A tyrosine on one helix, with a methionine beside it and leucines and phenylalanines close by, marks the site in question. The target is a helix-turn-helix protein from Marinobacter, possibly just one domain of it, and the binder is an 81-residue minibinder. All structures and effects here come from computation, with nothing measured by experiment.

Target: MGSRLNSDRSSDEAKRRRKQAGMYLKNLRNHTGMTQKELAHKVGLEYYTFVSQIENGSGRVPVELYGNFAKAYEVDTQAFARFLIRLYDPALYTWLFYHSQEQSIEDQYLALIAKSE

Starting binder: MSIEEKFKDVDFEKLAKMSLSENIDFLVENYEAEDFNSFFLYALKQALKPGSSLKVSDLYILLYSEEGLEKLKKKAEEKAQ

Predicted complex (target, then binder):
């Protein structure tokens, strides 16, 4: 049971977003041919099991390492940071990159997955 | 066939102007369920290029989930019948 202060729906959504981020990050790593150990070394993580936790959604990429991860994946750092903020911190993403309350792609997606159940 | 060759003709700027439902129909009409993982990786890589449009990135980032992939697979199976 989640705590009442951490709304069960909000907590479940955060877990889902971390899993989505993890799925993409694992896909990016596999495409580069790196093992989790090699990626951990490149980004300055002491323990490669932290990469495993990030990729399964148990953890997040630490914000101070966004640049190191982007460099390891050979992608643009600003675009990569925006991608992670989108999933890890959607309220912050909205304030930084959206200024209106239009119906979001996220709301359409949540409606899609709820409807087909 | 390489990811780049398989998806090189996808017009991501056009897809970015389409609704979520229209993008799902495009995917189901043009690709098999086994292609979806590679498609989303390719779409992400396009979105992560300097100066890339975020709208395409946002749509495909959100669709790439256990739930989203399952819905896409079900729609692909329905269209094949």

Each variant is built on the incumbent, the best design so far, and compared with it. Mutations are always in the binder.

What happens on changing tyrosine 64 to methionine? The tyrosine rests against the target's Met23 and Tyr24, and its backbone hydrogen-bonds to Gln20.

Prediction: The modelled interface deteriorates sharply, and the binder has no reliable placement. A flexible chain probably cannot replace the broad, rigid ring.

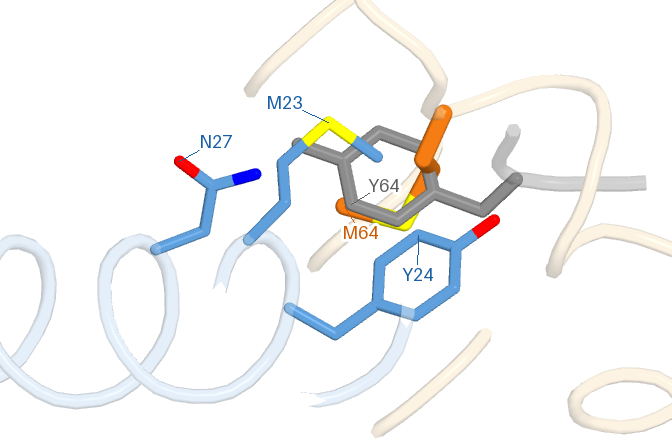
Tyrosine 64 to methionine near the target's Met23, Tyr24 and Asn27, with the old side chain gray, the new one orange and target residues blue. In every panel, a dashed line is a polar contact in that particular model; the text counts only contacts that most of the models share.

What about leucine 54 to aspartate, with tyrosine 60 to isoleucine? The leucine touches the target's Arg82 and Tyr93, while the backbone at 60 hydrogen-bonds to Tyr24.

Prediction: The modelled interface improves, and this becomes the incumbent. Asp54 forms a salt bridge with the target's Arg82 and a hydrogen bond to Tyr93; Ile60 keeps the backbone bond and adds packing against Tyr24. The binder shifts, bringing its Leu48 and Ser57 onto the target's Phe83. An acid plausibly suits the arginine, though either mutation could be responsible.

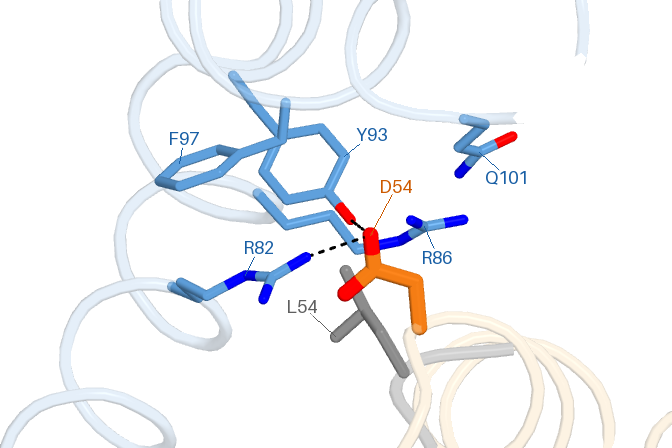
Leucine 54 to aspartate near the target's Arg82, Arg86 and Tyr93.

How does leucine 41 to methionine fare alongside leucine 48 to glutamine? Leu41 touches the target's His31. Leu48 sits among its Leu28, Val75, Phe80 and Phe83, and shares a backbone hydrogen bond with Asp76.

Prediction: A steep deterioration follows, with no trustworthy pose. A polar amide in that greasy pocket is the likelier culprit, but the methionine may contribute.

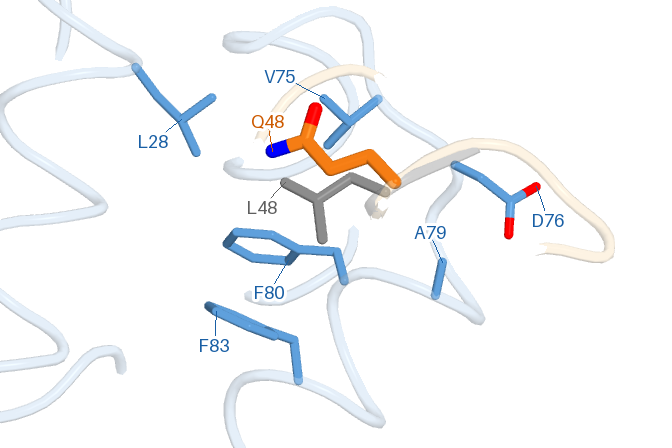
Leucine 48 to glutamine, overlaid on the earlier pose, near the target's Val75, Phe80 and Phe83.

Suppose we change aspartate 54 to glutamine and isoleucine 60 back to tyrosine? The aspartate engages the target's Arg82 and Tyr93, and the isoleucine its Tyr24.

Prediction: The modelled interface deteriorates, and the pose becomes uncertain. Neutral glutamine cannot form a salt bridge, which may matter, but positions 54 and 60 have again changed together.

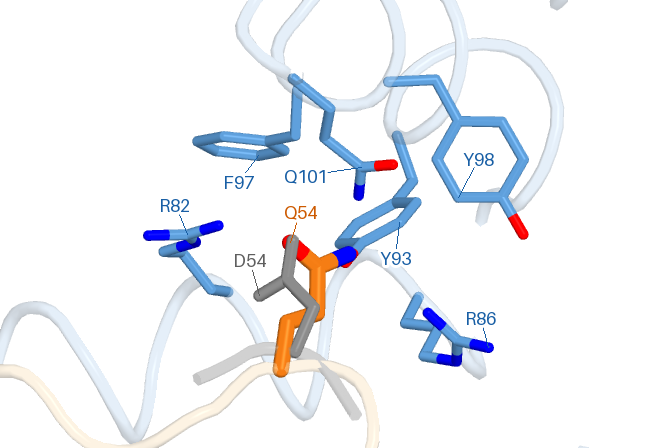
Aspartate 54 to glutamine, overlaid on the earlier pose, near the target's Arg82 and Tyr93.

What does leucine 41 to valine do alone? This helix 4 residue lies against the target's His31.

Prediction: It improves the modelled interface and is carried forward. Valine still touches His31, and the binder's Leu69 now reaches the target's Met23. A shorter side chain may let the binder settle more comfortably.

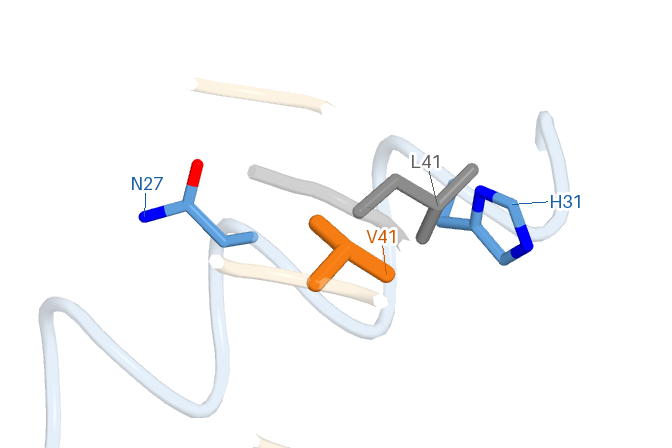
Leucine 41 to valine beside the target's Asn27 and His31.

What comes of leucine 48 to arginine with aspartate 54 to glutamate? Leu48 contacts the target's Val75, Phe80 and Phe83, and Asp54 pairs with its Arg82.

Prediction: The modelled interface deteriorates badly, leaving no credible pose. Burying a charge among nonpolar residues is probably costly, and the longer acid could also be misaligned.

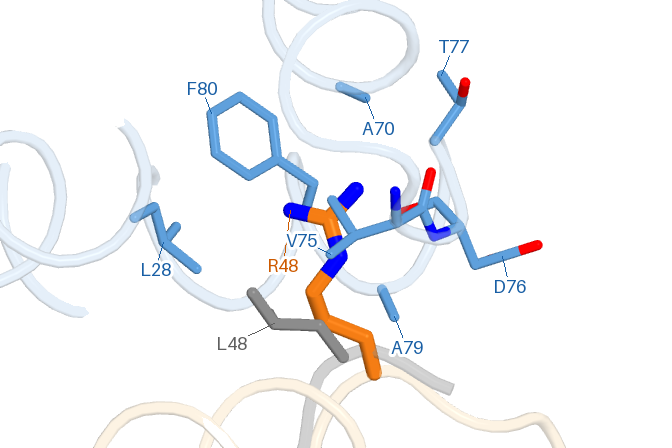
Leucine 48 to arginine, overlaid on the earlier pose, near the target's Val75, Asp76 and Phe80.

And phenylalanine 40 to threonine, plus lysine 49 to arginine? The ring leans on the target's Tyr24 and Asn27, while the lysine, in a loop, grazes Asp76 and Ala79.

Prediction: The result is a large deterioration. Thr40 hardly reaches its neighbors, Arg49 stays marginal, and the binder's Tyr64 loses its backbone bond to the target's Gln20. Lost nonpolar bulk at 40 seems the likelier cause.

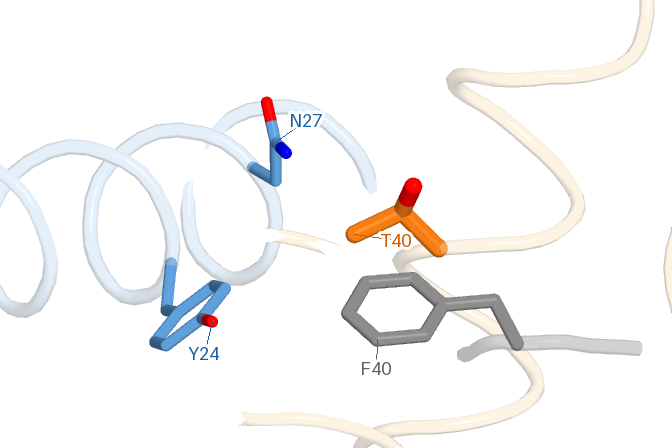
Phenylalanine 40 to threonine beside the target's Tyr24 and Asn27.

What if we pair tyrosine 64 to leucine with leucine 69 to serine? The backbone at 64 hydrogen-bonds to the target's Gln20 and Tyr24, and Leu69 touches its Met23.

Prediction: The modelled interface deteriorates greatly, and the binder cannot be placed with confidence. Both side chains shrink, perhaps leaving too little support around this target helix.

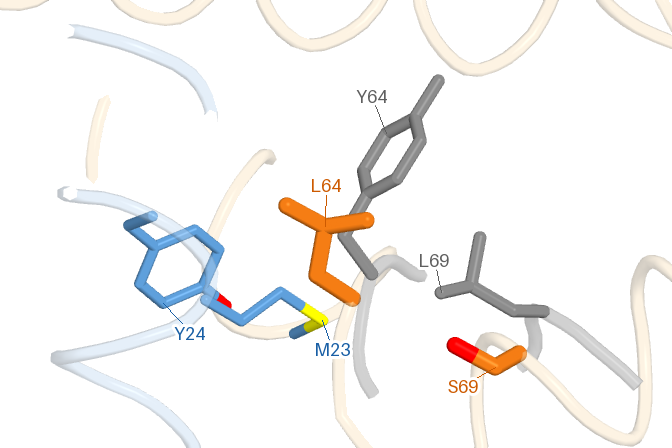
Tyrosine 64 to leucine and leucine 69 to serine near the target's Met23 and Tyr24.

How about serine 52 to glycine with tyrosine 64 to glutamate? The loop serine brushes the target's Arg82, and Tyr64 makes those same backbone bonds.

Prediction: This pair brings a marked deterioration. Gly52 remains peripheral. Glu64 lies against the target's Met23 and Tyr24 without the backbone bonds, and the binder's Phe40 and Leu69 lose their contacts. A charge may be a poor substitute for the ring here.

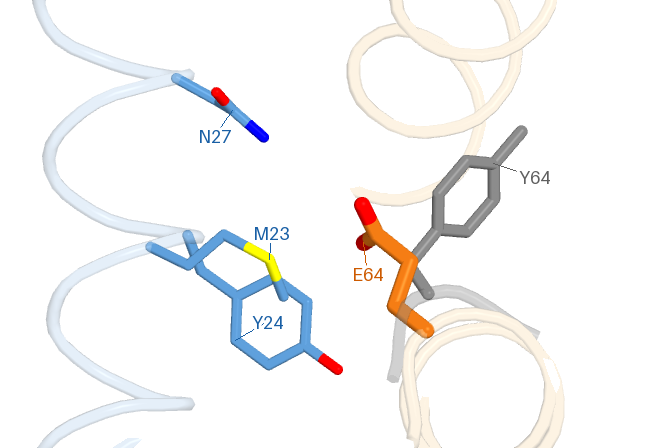
Tyrosine 64 to glutamate near the target's Met23, Tyr24 and Asn27.

What follows from phenylalanine 40 to arginine with aspartate 54 to glutamate? Phe40 covers the target's Tyr24 and Asn27, and Asp54 bonds to its Arg82 and Tyr93.

Prediction: The modelled interface deteriorates severely, with no dependable pose. Arginine may be too polar for position 40. Glutamate has appeared only alongside another mutation, so its own effect is unknown.

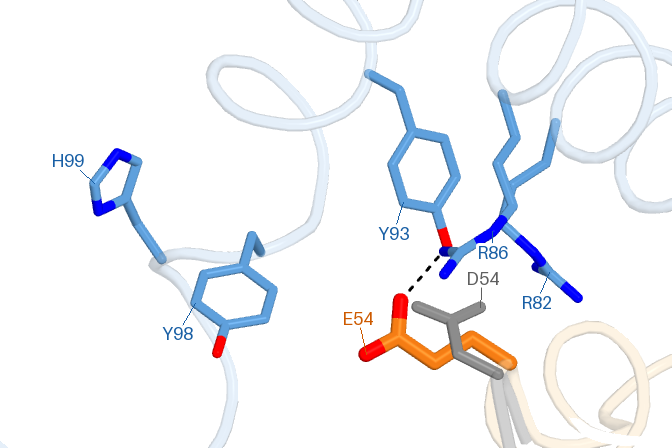
Aspartate 54 to glutamate near the target's Arg82, Arg86 and Tyr93.

What is the effect of lysine 6 to isoleucine? This helix 1 residue has no lasting contact with the target.

Prediction: The modelled interface is essentially unchanged, and the incumbent stays. Isoleucine makes no lasting contact either, which presumably explains the indifference.

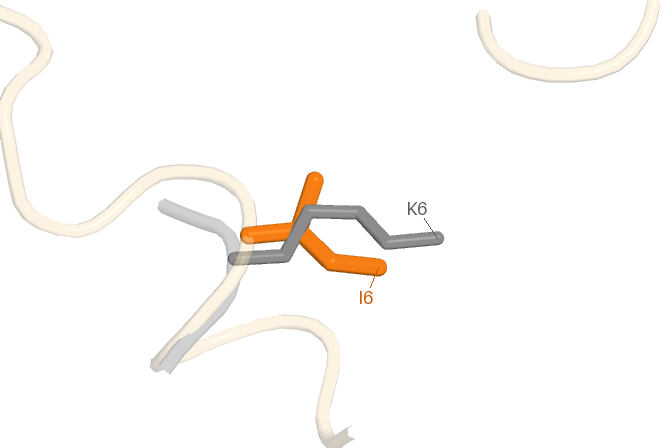
Lysine 6 to isoleucine, with no target residue near enough to draw.

What about leucine 44 to methionine and lysine 49 to glutamate? Leu44 nestles against the target's Tyr24, Leu28 and Phe83, while Lys49 skims Asp76 and Ala79.

Prediction: Together they cause a steep deterioration. Met44 keeps the same partners, but the binder's Phe40 comes away from the target's Tyr24 and Asn27 as Tyr64 moves onto them. Methionine may disturb the packing, or Glu49 may be repelled by the target's Asp76.

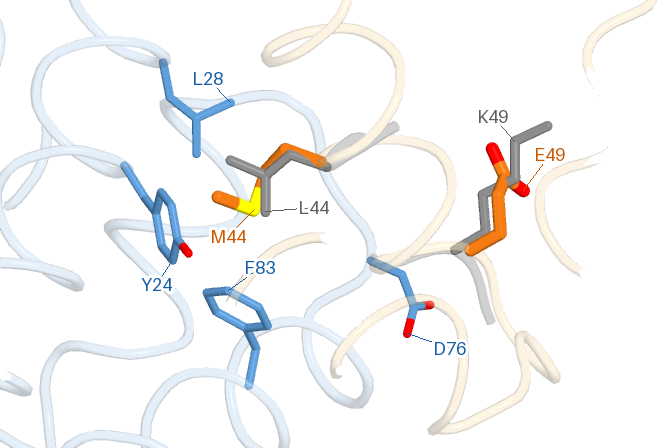
Leucine 44 to methionine and lysine 49 to glutamate near the target's Tyr24, Leu28, Asp76 and Phe83.

How do glutamate 67 to lysine and leucine 69 to glutamine behave? In helix 6, Glu67 lightly touches the target's Ile113 and Ser116, and Leu69 meets Met23.

Prediction: The modelled interface deteriorates. Neither new residue holds a target contact, and the binder's Tyr64 loses both backbone bonds. Removing the leucine may loosen this region, although the charge reversal could matter too.

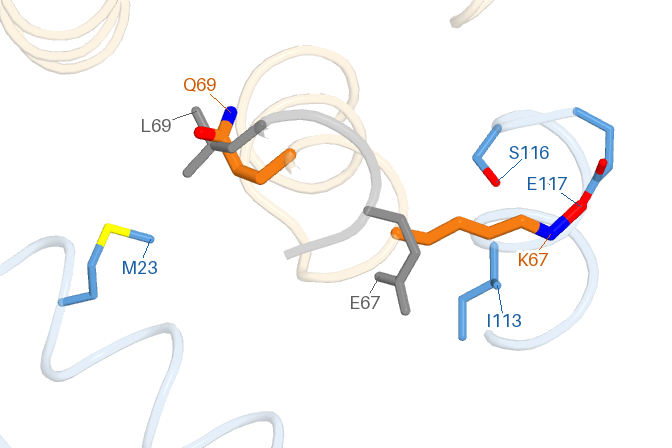
Glutamate 67 to lysine and leucine 69 to glutamine near the target's Met23, Ile113 and Ser116.

What does leucine 69 to alanine do by itself? The leucine's partner is still the target's Met23.

Prediction: The modelled interface deteriorates sharply. Alanine loses that contact, and the binder's Tyr64 gives up its backbone bond to the target's Tyr24. As the serine and glutamine variants also suggest, nonpolar bulk here may help position nearby binder residues.

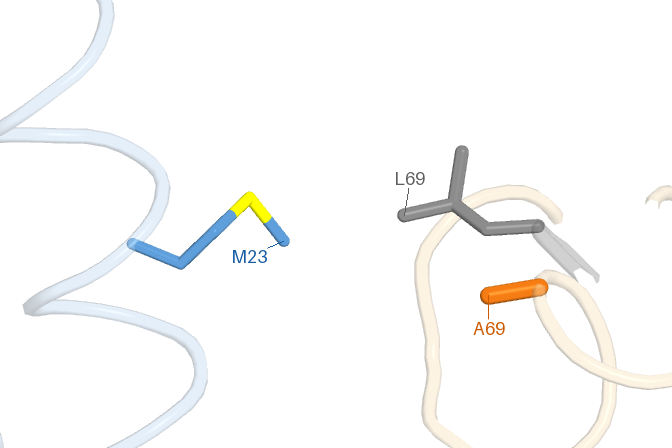
Leucine 69 to alanine near the target's Met23.

What happens with isoleucine 3 to glutamate and phenylalanine 40 to leucine? Ile3, in helix 1, just grazes the target's His31, and Phe40 rests on its Tyr24 and Asn27.

Prediction: The modelled interface improves, making this the incumbent. Glu3 hydrogen-bonds to His31, and Leu40 keeps both of the ring's partners, probably because it is sizeable and nonpolar, unlike threonine or arginine. The binder's Lys45 gains a bond to the backbone of the target's Tyr73, and Tyr64 packs against Tyr24. Leu69 leaves Met23, so that contact itself appears dispensable. Neither mutation can take sole credit.

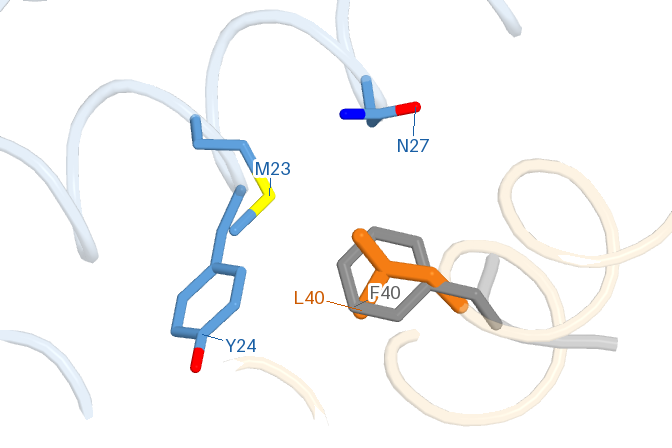
Phenylalanine 40 to leucine beside the target's Met23, Tyr24 and Asn27.

What about serine 57 to alanine with tyrosine 64 to histidine? Ser57 touches the target's Phe83, while Tyr64 both packs against Tyr24 and bonds to it through the backbone.

Prediction: A large deterioration results, and the pose is unreliable. Histidine's smaller, more polar ring may not replace tyrosine's, though the alanine could share the blame.

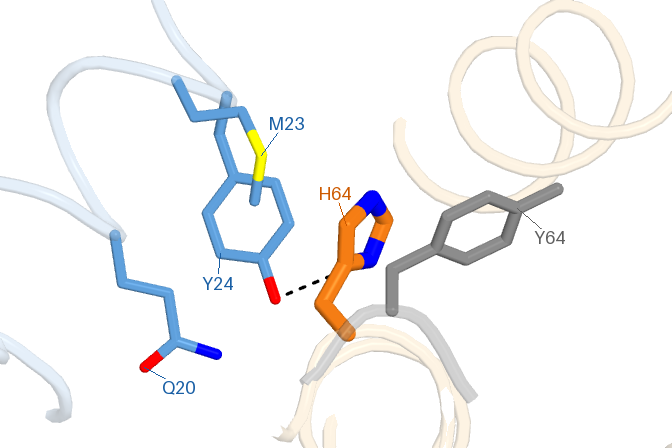
Tyrosine 64 to histidine near the target's Gln20, Met23 and Tyr24.

The best design carries Glu3, Leu40, Val41, Asp54 and Ile60. Its modelled interface is confidently predicted and greatly improved over the start.

Final binder: MSEEEKFKDVDFEKLAKMSLSENIDFLVENYEAEDFNSFLVYALKQALKPGSSDKVSDLIILLYSEEGLEKLKKKAEEKAQ

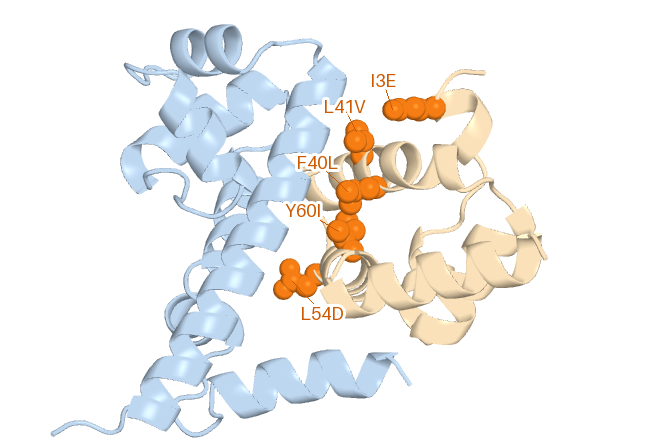
The final complex, with the target pale blue, the binder pale orange and side chains that differ from the start as orange spheres.

For this target, the predictions favor a nonpolar center with polar edges. Binder Leu44 and Leu48 fill the patch formed by the target's Leu28, Val75, Phe80 and Phe83, with Ile61 against Phe83 and Leu87. Binder Leu40, Ile60 and Tyr64 surround the target's Tyr24, and a compact valine suits position 41. At the rim, binder acids find partners: Asp54 with the target's Arg82 and Tyr93, Asp58 with Arg86, and Glu3 with His31.

The predictions argue against replacing the binder's Tyr64 or shrinking its Leu69, each costly even as a single mutation. On the weaker evidence of paired mutations, they also discourage polar or charged side chains at 40 and 48, methionine at 44, and moving away from aspartate at 54.